The target is Terminal repeat-encoded protein.

Target sequence: MSQFFTYTVYHTETAKVVAKNLFDASLVHLINKMIEKDIVKDINLEYYMNTRGVVIDMSRLLDDIESQGVFLFKRKLHG

Starting nanobody, numbered sequentially like the target: QVQLVESGGGLVQAGGSLRLSCAASGYTDSLEWMGWYRQAPGKERELVAGIIFRNGDTYYADSVKGRFTISRDNAKNTVYLQMNSLKPEDTAVYYCAALFDDPNDHFYWGQGTQVTVSS

Modelled complex:
Amino acid sequence: MSQFFTYTVYHTETAKVVAKNLFDASLVHLINKMIEKDIVKDINLEYYMNTRGVVIDMSRLLDDIESQGVFLFKRKLHG
Amino acid sequence: QVQLVESGGGLVQAGGSLRLSCAASGYTDSLEWMGWYRQAPGKERELVAGIIFRNGDTYYADSVKGRFTISRDNAKNTVYLQMNSLKPEDTAVYYCAALFDDPNDHFYWGQGTQVTVSS
Repeated sequence: MSQFFTYTVYHTETAKVVAKNLFDASLVHLINKMIEKDIVKDINLEYYMNTRGVVIDMSRLLDDIESQGVFLFKRKLHG
Repeated sequence: QVQLVESGGGLVQAGGSLRLSCAASGYTDSLEWMGWYRQAPGKERELVAGIIFRNGDTYYADSVKGRFTISRDNAKNTVYLQMNSLKPEDTAVYYCAALFDDPNDHFYWGQGTQVTVSS
């Protein structure tokens, strides 16, 4: 089975695509940058990660970010 | 052939109320998010309110908090914007926008409905 997910990120205020077709690692990298720039607030990535630093609860992470009203995420299944 | 149709706009005196509706049709995929935007002449379009369909979470611009309420009809893909305590500064064309769980990466837009608040 060669199924995989990608994510597209939207900025609500401008109604524009910020990034499209990101794999999990690229999405986490983008989110970490948003946190570092204080664009995404009150998120500690460690709460969503296992002990090896891999995000294991992507759905909850994205839900928590979406609730802030600034970004939306669309997950696409491929394959 | 996704279509979004706004209704409920009109002329109202300051302090009055209006209720806008946005009905989505012509789609086969799940609606993920809907929002209301407004644009006054000579100003940039601004997000007024939004709702996430999965969980019902809402967002409001600071300028409308406590006065406007976004809600949804669970039986149809329709959202409402209840606008209370209207001010002349709320005068604008109001647009609804929607994001669907479909292959397209863009928002869908309605045609807009005029709201005019007289002093």

All structures and outcomes here are a model's predictions, and no binding was measured.

What does Asp57Arg do in the binder's CDR2, where the aspartate only grazes target Ser67? It scores level with the starting design, which remains the reference, meaning the best design so far. The arginine forms a salt bridge with target Asp64 and hydrogen-bonds to Ser67 and the Asp63 backbone, yet these additions bring no clear benefit.

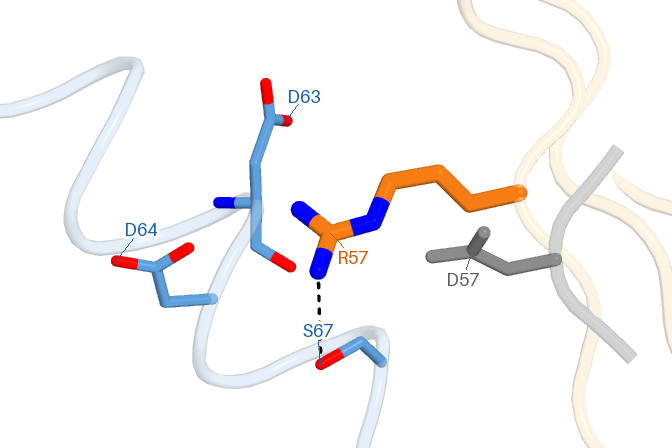
Asp57Arg beside target Asp63, Asp64 and Ser67, with the old side chain gray, the new one orange and target residues blue. Each close-up shows one of several predicted models, with close polar atoms joined by dashes; a bond that most other predictions lack is treated as absent in the text.

How does Asp57Asn fare at the same spot beside target Ser67? Predicted binding is again about unchanged, and the reference stays. The asparagine makes no lasting contact, so position 57 seems to matter little.

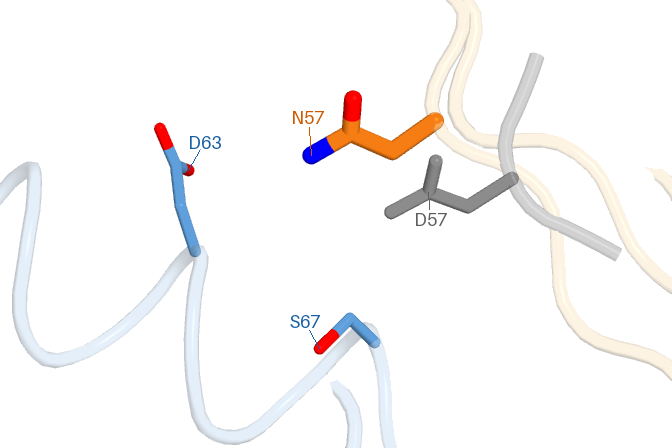
Asp57Asn with target Asp63 and Ser67.

What about Phe100Gln + Asp105Tyr in CDR3? Phe100 bonds through its backbone to target Lys74, while Asp105 packs against Thr8, hydrogen-bonds to Tyr10 and pairs with Lys20 and Lys76. The variant scores far below the reference and is dropped. The model cannot place it reliably. Losing an acid between two lysines may hurt, though either change could be responsible.

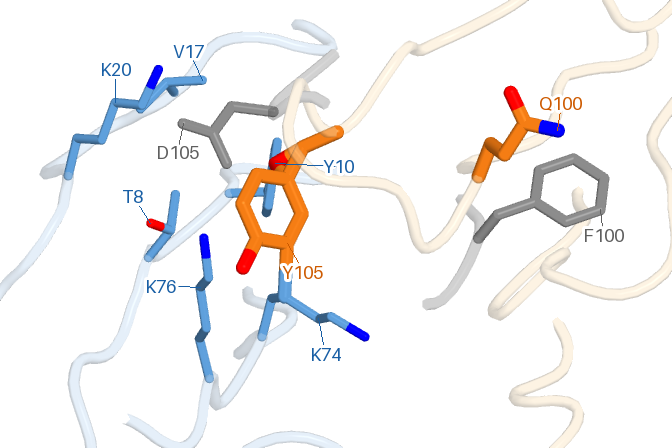
Phe100Gln + Asp105Tyr with target Tyr10, Lys20, Lys74 and Lys76.

Can serine stand in for the CDR3 leucine that lies against target Tyr10, Leu72 and Lys74? With Leu99Ser, the nanobody is far less likely to bind, by the model, and no dependable pose emerges. A small polar side chain probably leaves this largely hydrophobic patch uncovered.

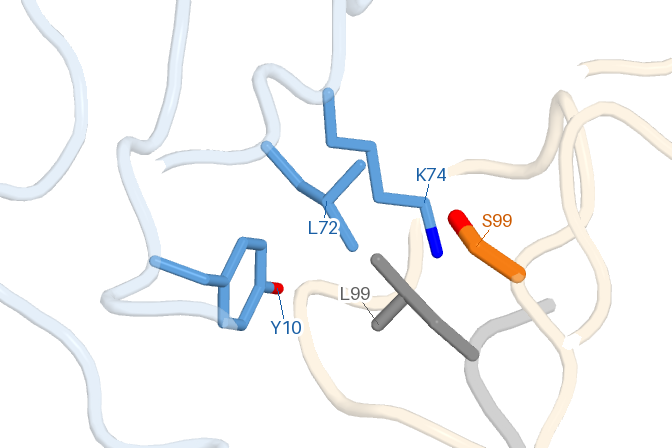
Leu99Ser with target Tyr10, Leu72 and Lys74.

What follows from Ile52Val + Asp105Ser, which shortens a CDR2 residue resting on target Glu66 and replaces the acid paired with Lys20 and Lys76? The pair underperforms badly in silico. The pose shifts, with Val52 only brushing target Leu72 and Ser105 skimming Tyr10, Val17 and Lys20. Lost packing and lost salt bridges may both contribute.

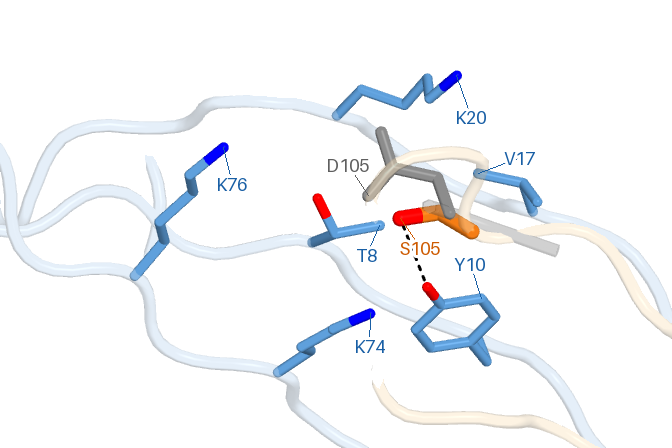
Asp105Ser with target Tyr10, Val17, Lys20 and Lys76.

And Arg54Pro + Asp105Ser, where Arg54 in CDR2 pairs with target Asp63 and Glu66, and Asp105 with the two lysines? This is predicted to weaken binding greatly, so the starting design stands. No trustworthy pose is found, plausibly because salt bridges disappear from two loops at once.

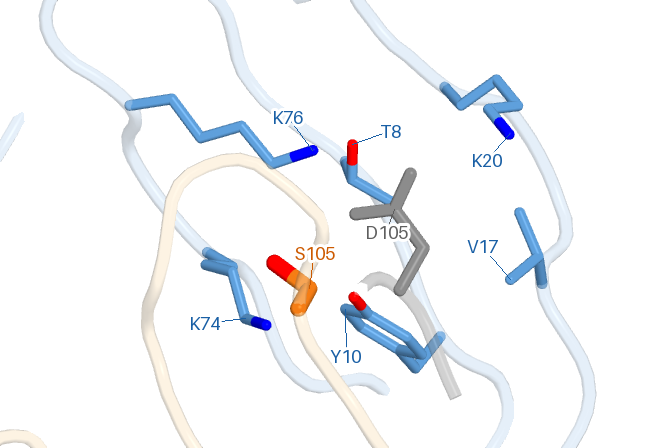
Asp105Ser overlaid on the reference pose, with target Tyr10, Lys20 and Lys76.

What happens with Glu32Lys, at a CDR1 residue in faint contact with target Phe73 and Lys74? It scores above the starting design and becomes the reference. Lys32 forms a salt bridge with target Glu66, hydrogen-bonds to the Phe73 backbone and packs against Lys74. The reversal likely turns repulsion from Glu66 into attraction.

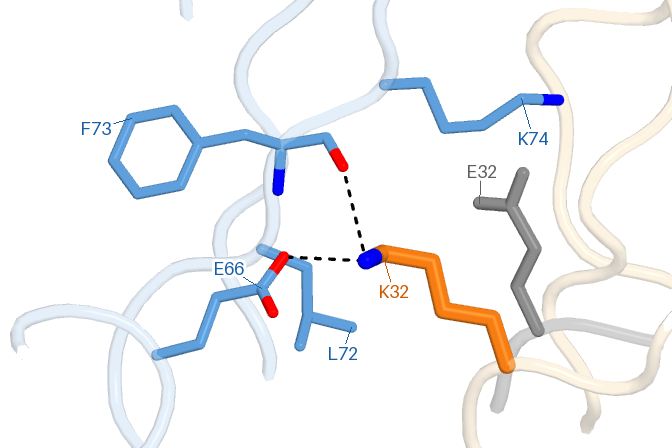
Glu32Lys with target Glu66, Phe73 and Lys74.

How does Leu99Tyr + Phe100Tyr compare, given that Leu99 covers target Tyr10, Leu72 and Lys74, and the Phe100 backbone holds Lys74? By the model, binding becomes much less likely, and the pair is discarded. The pose is too uncertain to read. Tyrosine may be too bulky at 99, but its effect is not isolated.

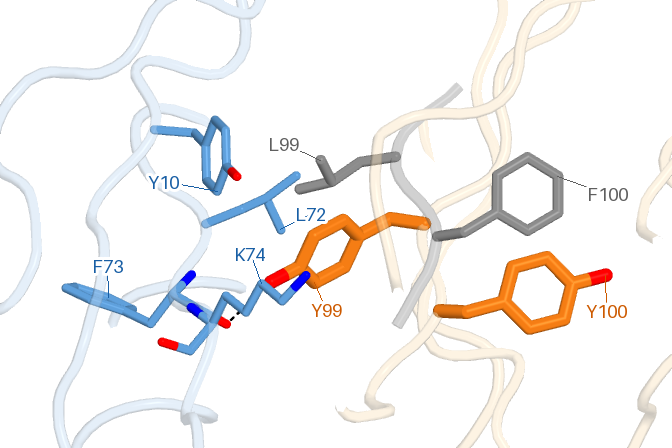
Leu99Tyr + Phe100Tyr with target Tyr10, Leu72, Phe73 and Lys74.

What does Asp105Gly do alone, now that the aspartate touches target Thr8, hydrogen-bonds to Tyr10 and pairs with Lys76? It underperforms the reference in silico. Glycine makes a backbone bond to Tyr10, but the salt bridge goes, as does the bond from binder Asn104 to target Lys74. The acid appears useful beside this basic strand.

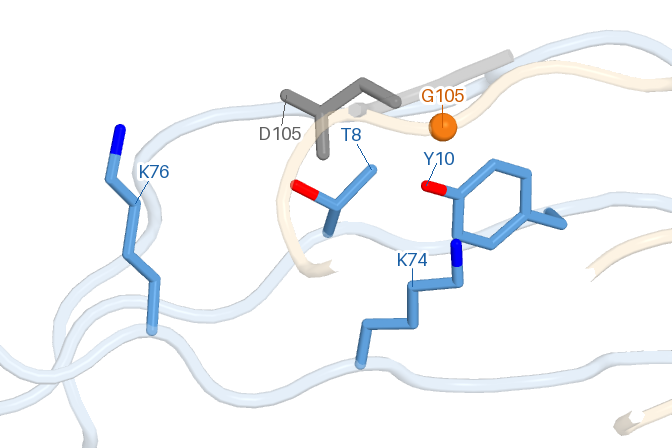
Asp105Gly with target Thr8, Tyr10, Lys74 and Lys76.

What comes of Tyr59Gly, which removes a CDR2 ring lightly touching target Gly69? The variant scores about the same, and the reference is kept. Glycine has no steady partner, suggesting that the ring contributes little in this design.

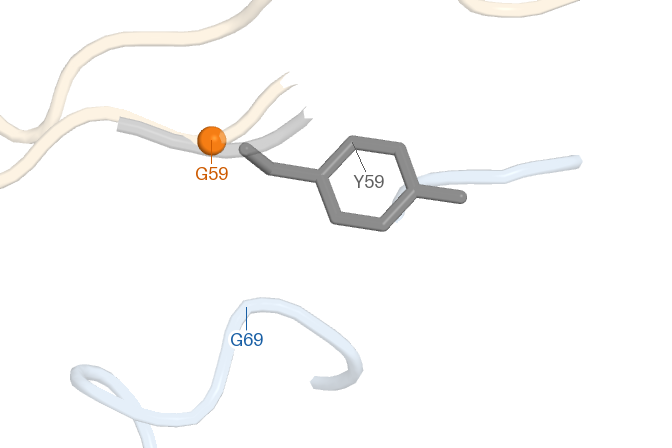
Tyr59Gly with target Gly69.

Does Leu99Phe + Phe107Leu suit the patch where Leu99 meets target Tyr10, Leu72 and Lys74, and Phe107 meets Tyr10 and Ala15? The swap scores far below the reference. Phe99 adds contact with target Phe73, but Leu107 loses Tyr10, and binder Arg54 loses its salt bridge to target Glu66. Shape seems to matter here as well as hydrophobicity.

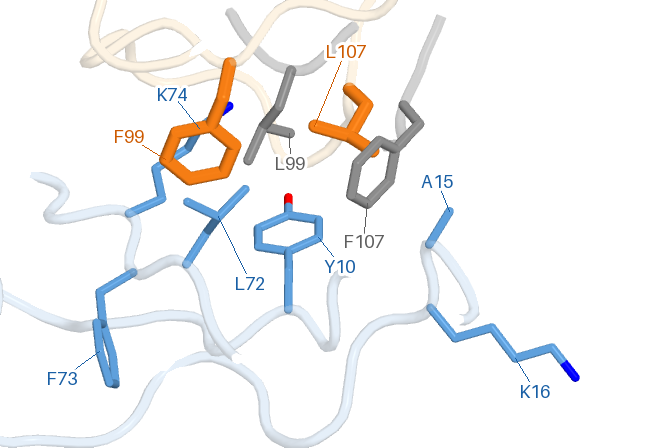
Leu99Phe + Phe107Leu with target Tyr10, Ala15, Leu72 and Phe73.

What of Phe100Leu + His106Gly in CDR3, where the Phe100 backbone bonds to target Lys74 and His106 hardly reaches Tyr10? Together they are predicted to strengthen binding, and both enter the reference. Leu100 keeps the backbone bond, Gly106 makes one to Tyr10, and binder Asp101 engages target Arg75, although binder Arg54 lets go of target Glu66. Smaller side chains may let the loop settle closer, but the credit cannot be divided.

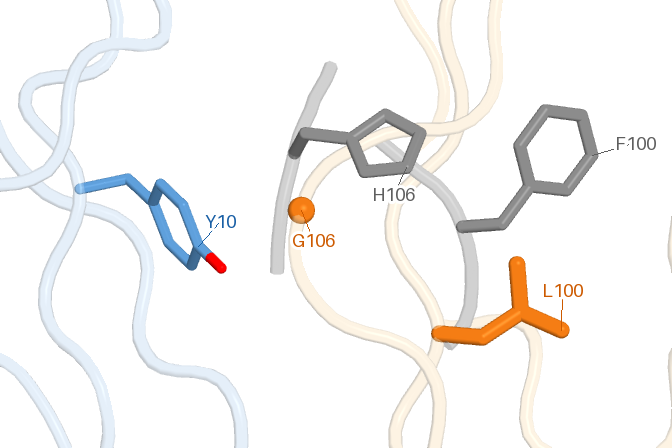
Phe100Leu + His106Gly with target Tyr10.

How does the loop respond to Pro103Asp + Asn104Asp, when Pro103 just brushes target Lys76 and Asn104 has a backbone bond to Lys74? This design outperforms the reference in silico and replaces it. Asp103 forms a salt bridge with Lys74, and Asp104 with Lys76. An acidic loop tip probably complements the target's run of Lys74, Arg75 and Lys76.

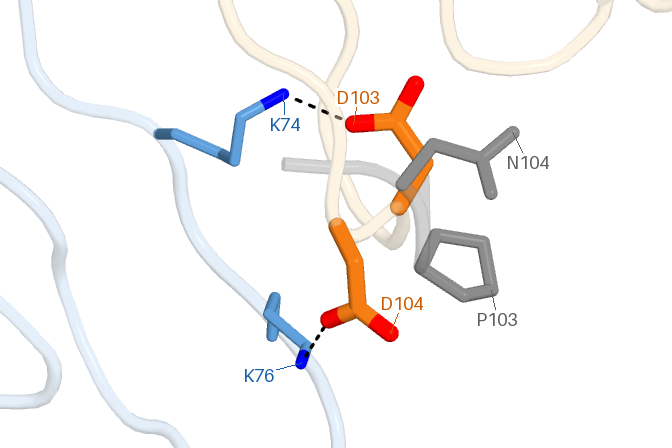
Pro103Asp + Asn104Asp with target Lys74 and Lys76.

What is the effect of Lys32Glu + Arg54Tyr, with Lys32 engaging target Glu66 and Phe73, and Arg54 paired with Asp63? The model makes this variant far less likely to bind. Glu32 merely grazes target Phe73 and Lys74, while Tyr54 rests on Asp63 without a charge to offer. Both salt bridges to the acidic helix vanish, a likely cause that agrees with the earlier gain from Lys32.

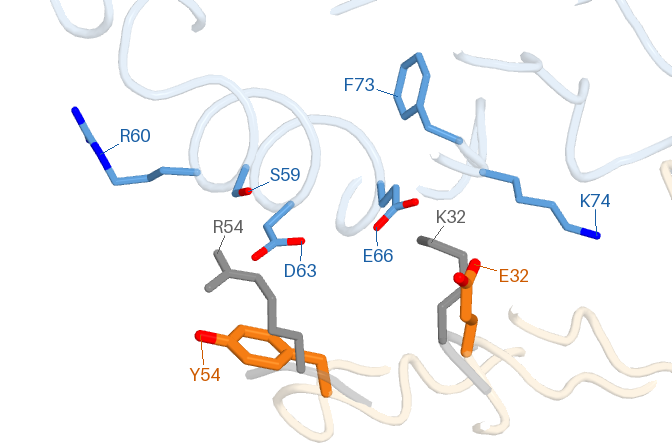
Lys32Glu + Arg54Tyr with target Asp63, Glu66, Phe73 and Lys74.

Where does Leu99Gln + Asp105Glu land, given that Leu99 now packs against target Tyr10 and Leu72, and the Asp105 backbone bonds to Lys74? It scores below the reference and is set aside. Both new residues keep those partners, so their contacts do not explain the decline. Glutamine may fill the space yet be too polar for it.

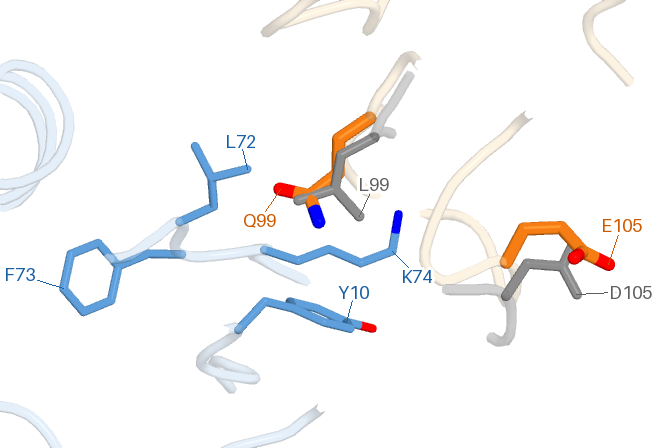
Leu99Gln + Asp105Glu with target Tyr10, Leu72 and Lys74.

How about Asn55Ile + Leu99Glu, replacing a CDR2 hydrogen bond to target Asp63 and the leucine on Tyr10 and Leu72? Predicted binding weakens sharply, and the model settles on no reliable pose. Burying a charge against hydrophobic residues is probably costly, and isoleucine lacks asparagine's bonding side chain.

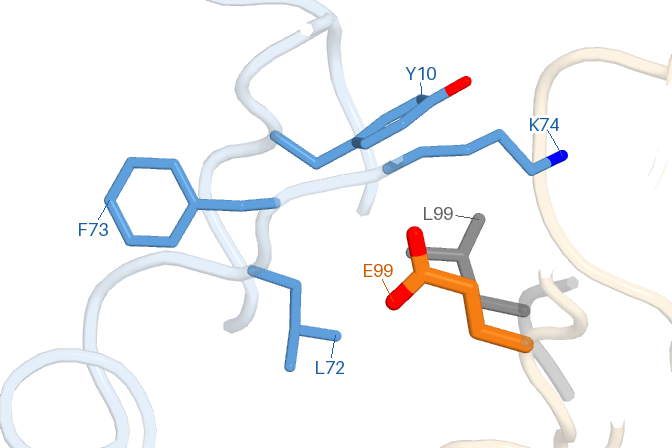
Leu99Glu with target Tyr10, Leu72, Phe73 and Lys74.

What does Tyr59Ala + Phe107Tyr bring, with Tyr59 now lying on target Gln68 and Gly69, and Phe107 on Tyr10, Ala15 and Leu72? The pair underperforms in silico, and the reference holds. Ala59 only skims Gly69, and Tyr107 loses Leu72. Since glycine was tolerated at 59, the added hydroxyl at 107 is the likelier cause, though that earlier trial used a different reference.

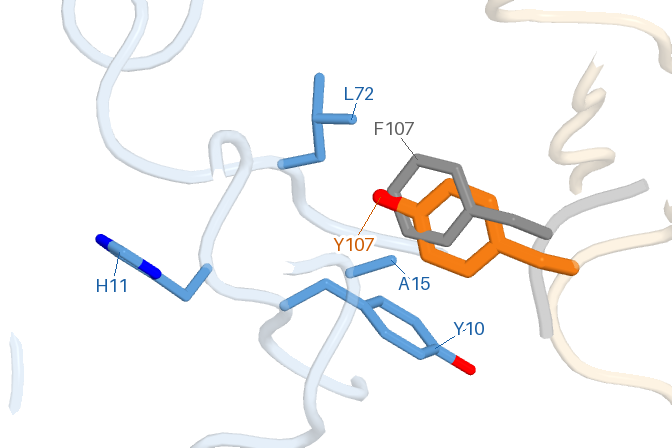
Tyr59Ala + Phe107Tyr with target Tyr10, Ala15 and Leu72.

The best design carries Glu32Lys + Phe100Leu + Pro103Asp + Asn104Asp + His106Gly. It scores far above the starting nanobody, with a confidently predicted interface.

Final sequence: QVQLVESGGGLVQAGGSLRLSCAASGYTDSLKWMGWYRQAPGKERELVAGIIFRNGDTYYADSVKGRFTISRDNAKNTVYLQMNSLKPEDTAVYYCAALLDDDDDGFYWGQGTQVTVSS

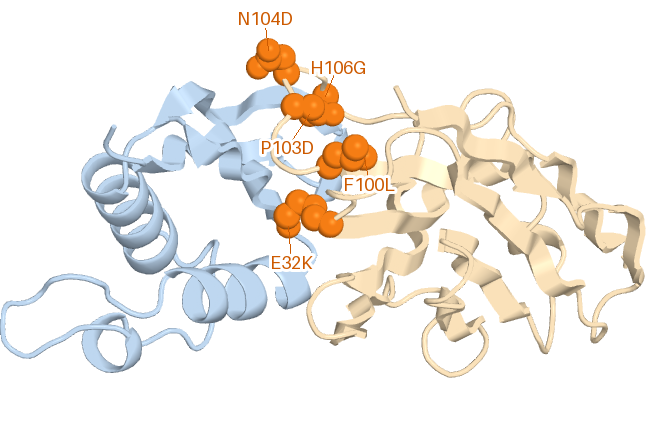
The final complex, with the target pale blue, the binder pale orange and the changed side chains as orange spheres.

The predictions favor a binder with a hydrophobic center between two oppositely charged regions. At the center, binder Leu99 and Phe107 cover target Tyr10 and Leu72, helped by Trp33. The untested framework residues Tyr37, Arg45, Leu47 and Trp109 hold the target from Thr12 to Ala15. The target's acidic helix calls for positive side chains, with binder Lys32 facing Glu66 and binder Arg54 facing Asp63. Its basic stretch from Lys74 to Lys76 suits a CDR3 with aspartates from 101 to 105, flanked by Leu100 and Gly106 and secured by backbone hydrogen bonds.

Binder positions 57 and 59 look tolerant. The predictions argue against an acid at 32, against removing the charge at 105 and, from paired changes only, against removing it at 54 or altering Phe107. Above all they favor keeping leucine at 99, since every variant with a smaller, polar, charged or aromatic residue there scores lower, although only serine is tested alone.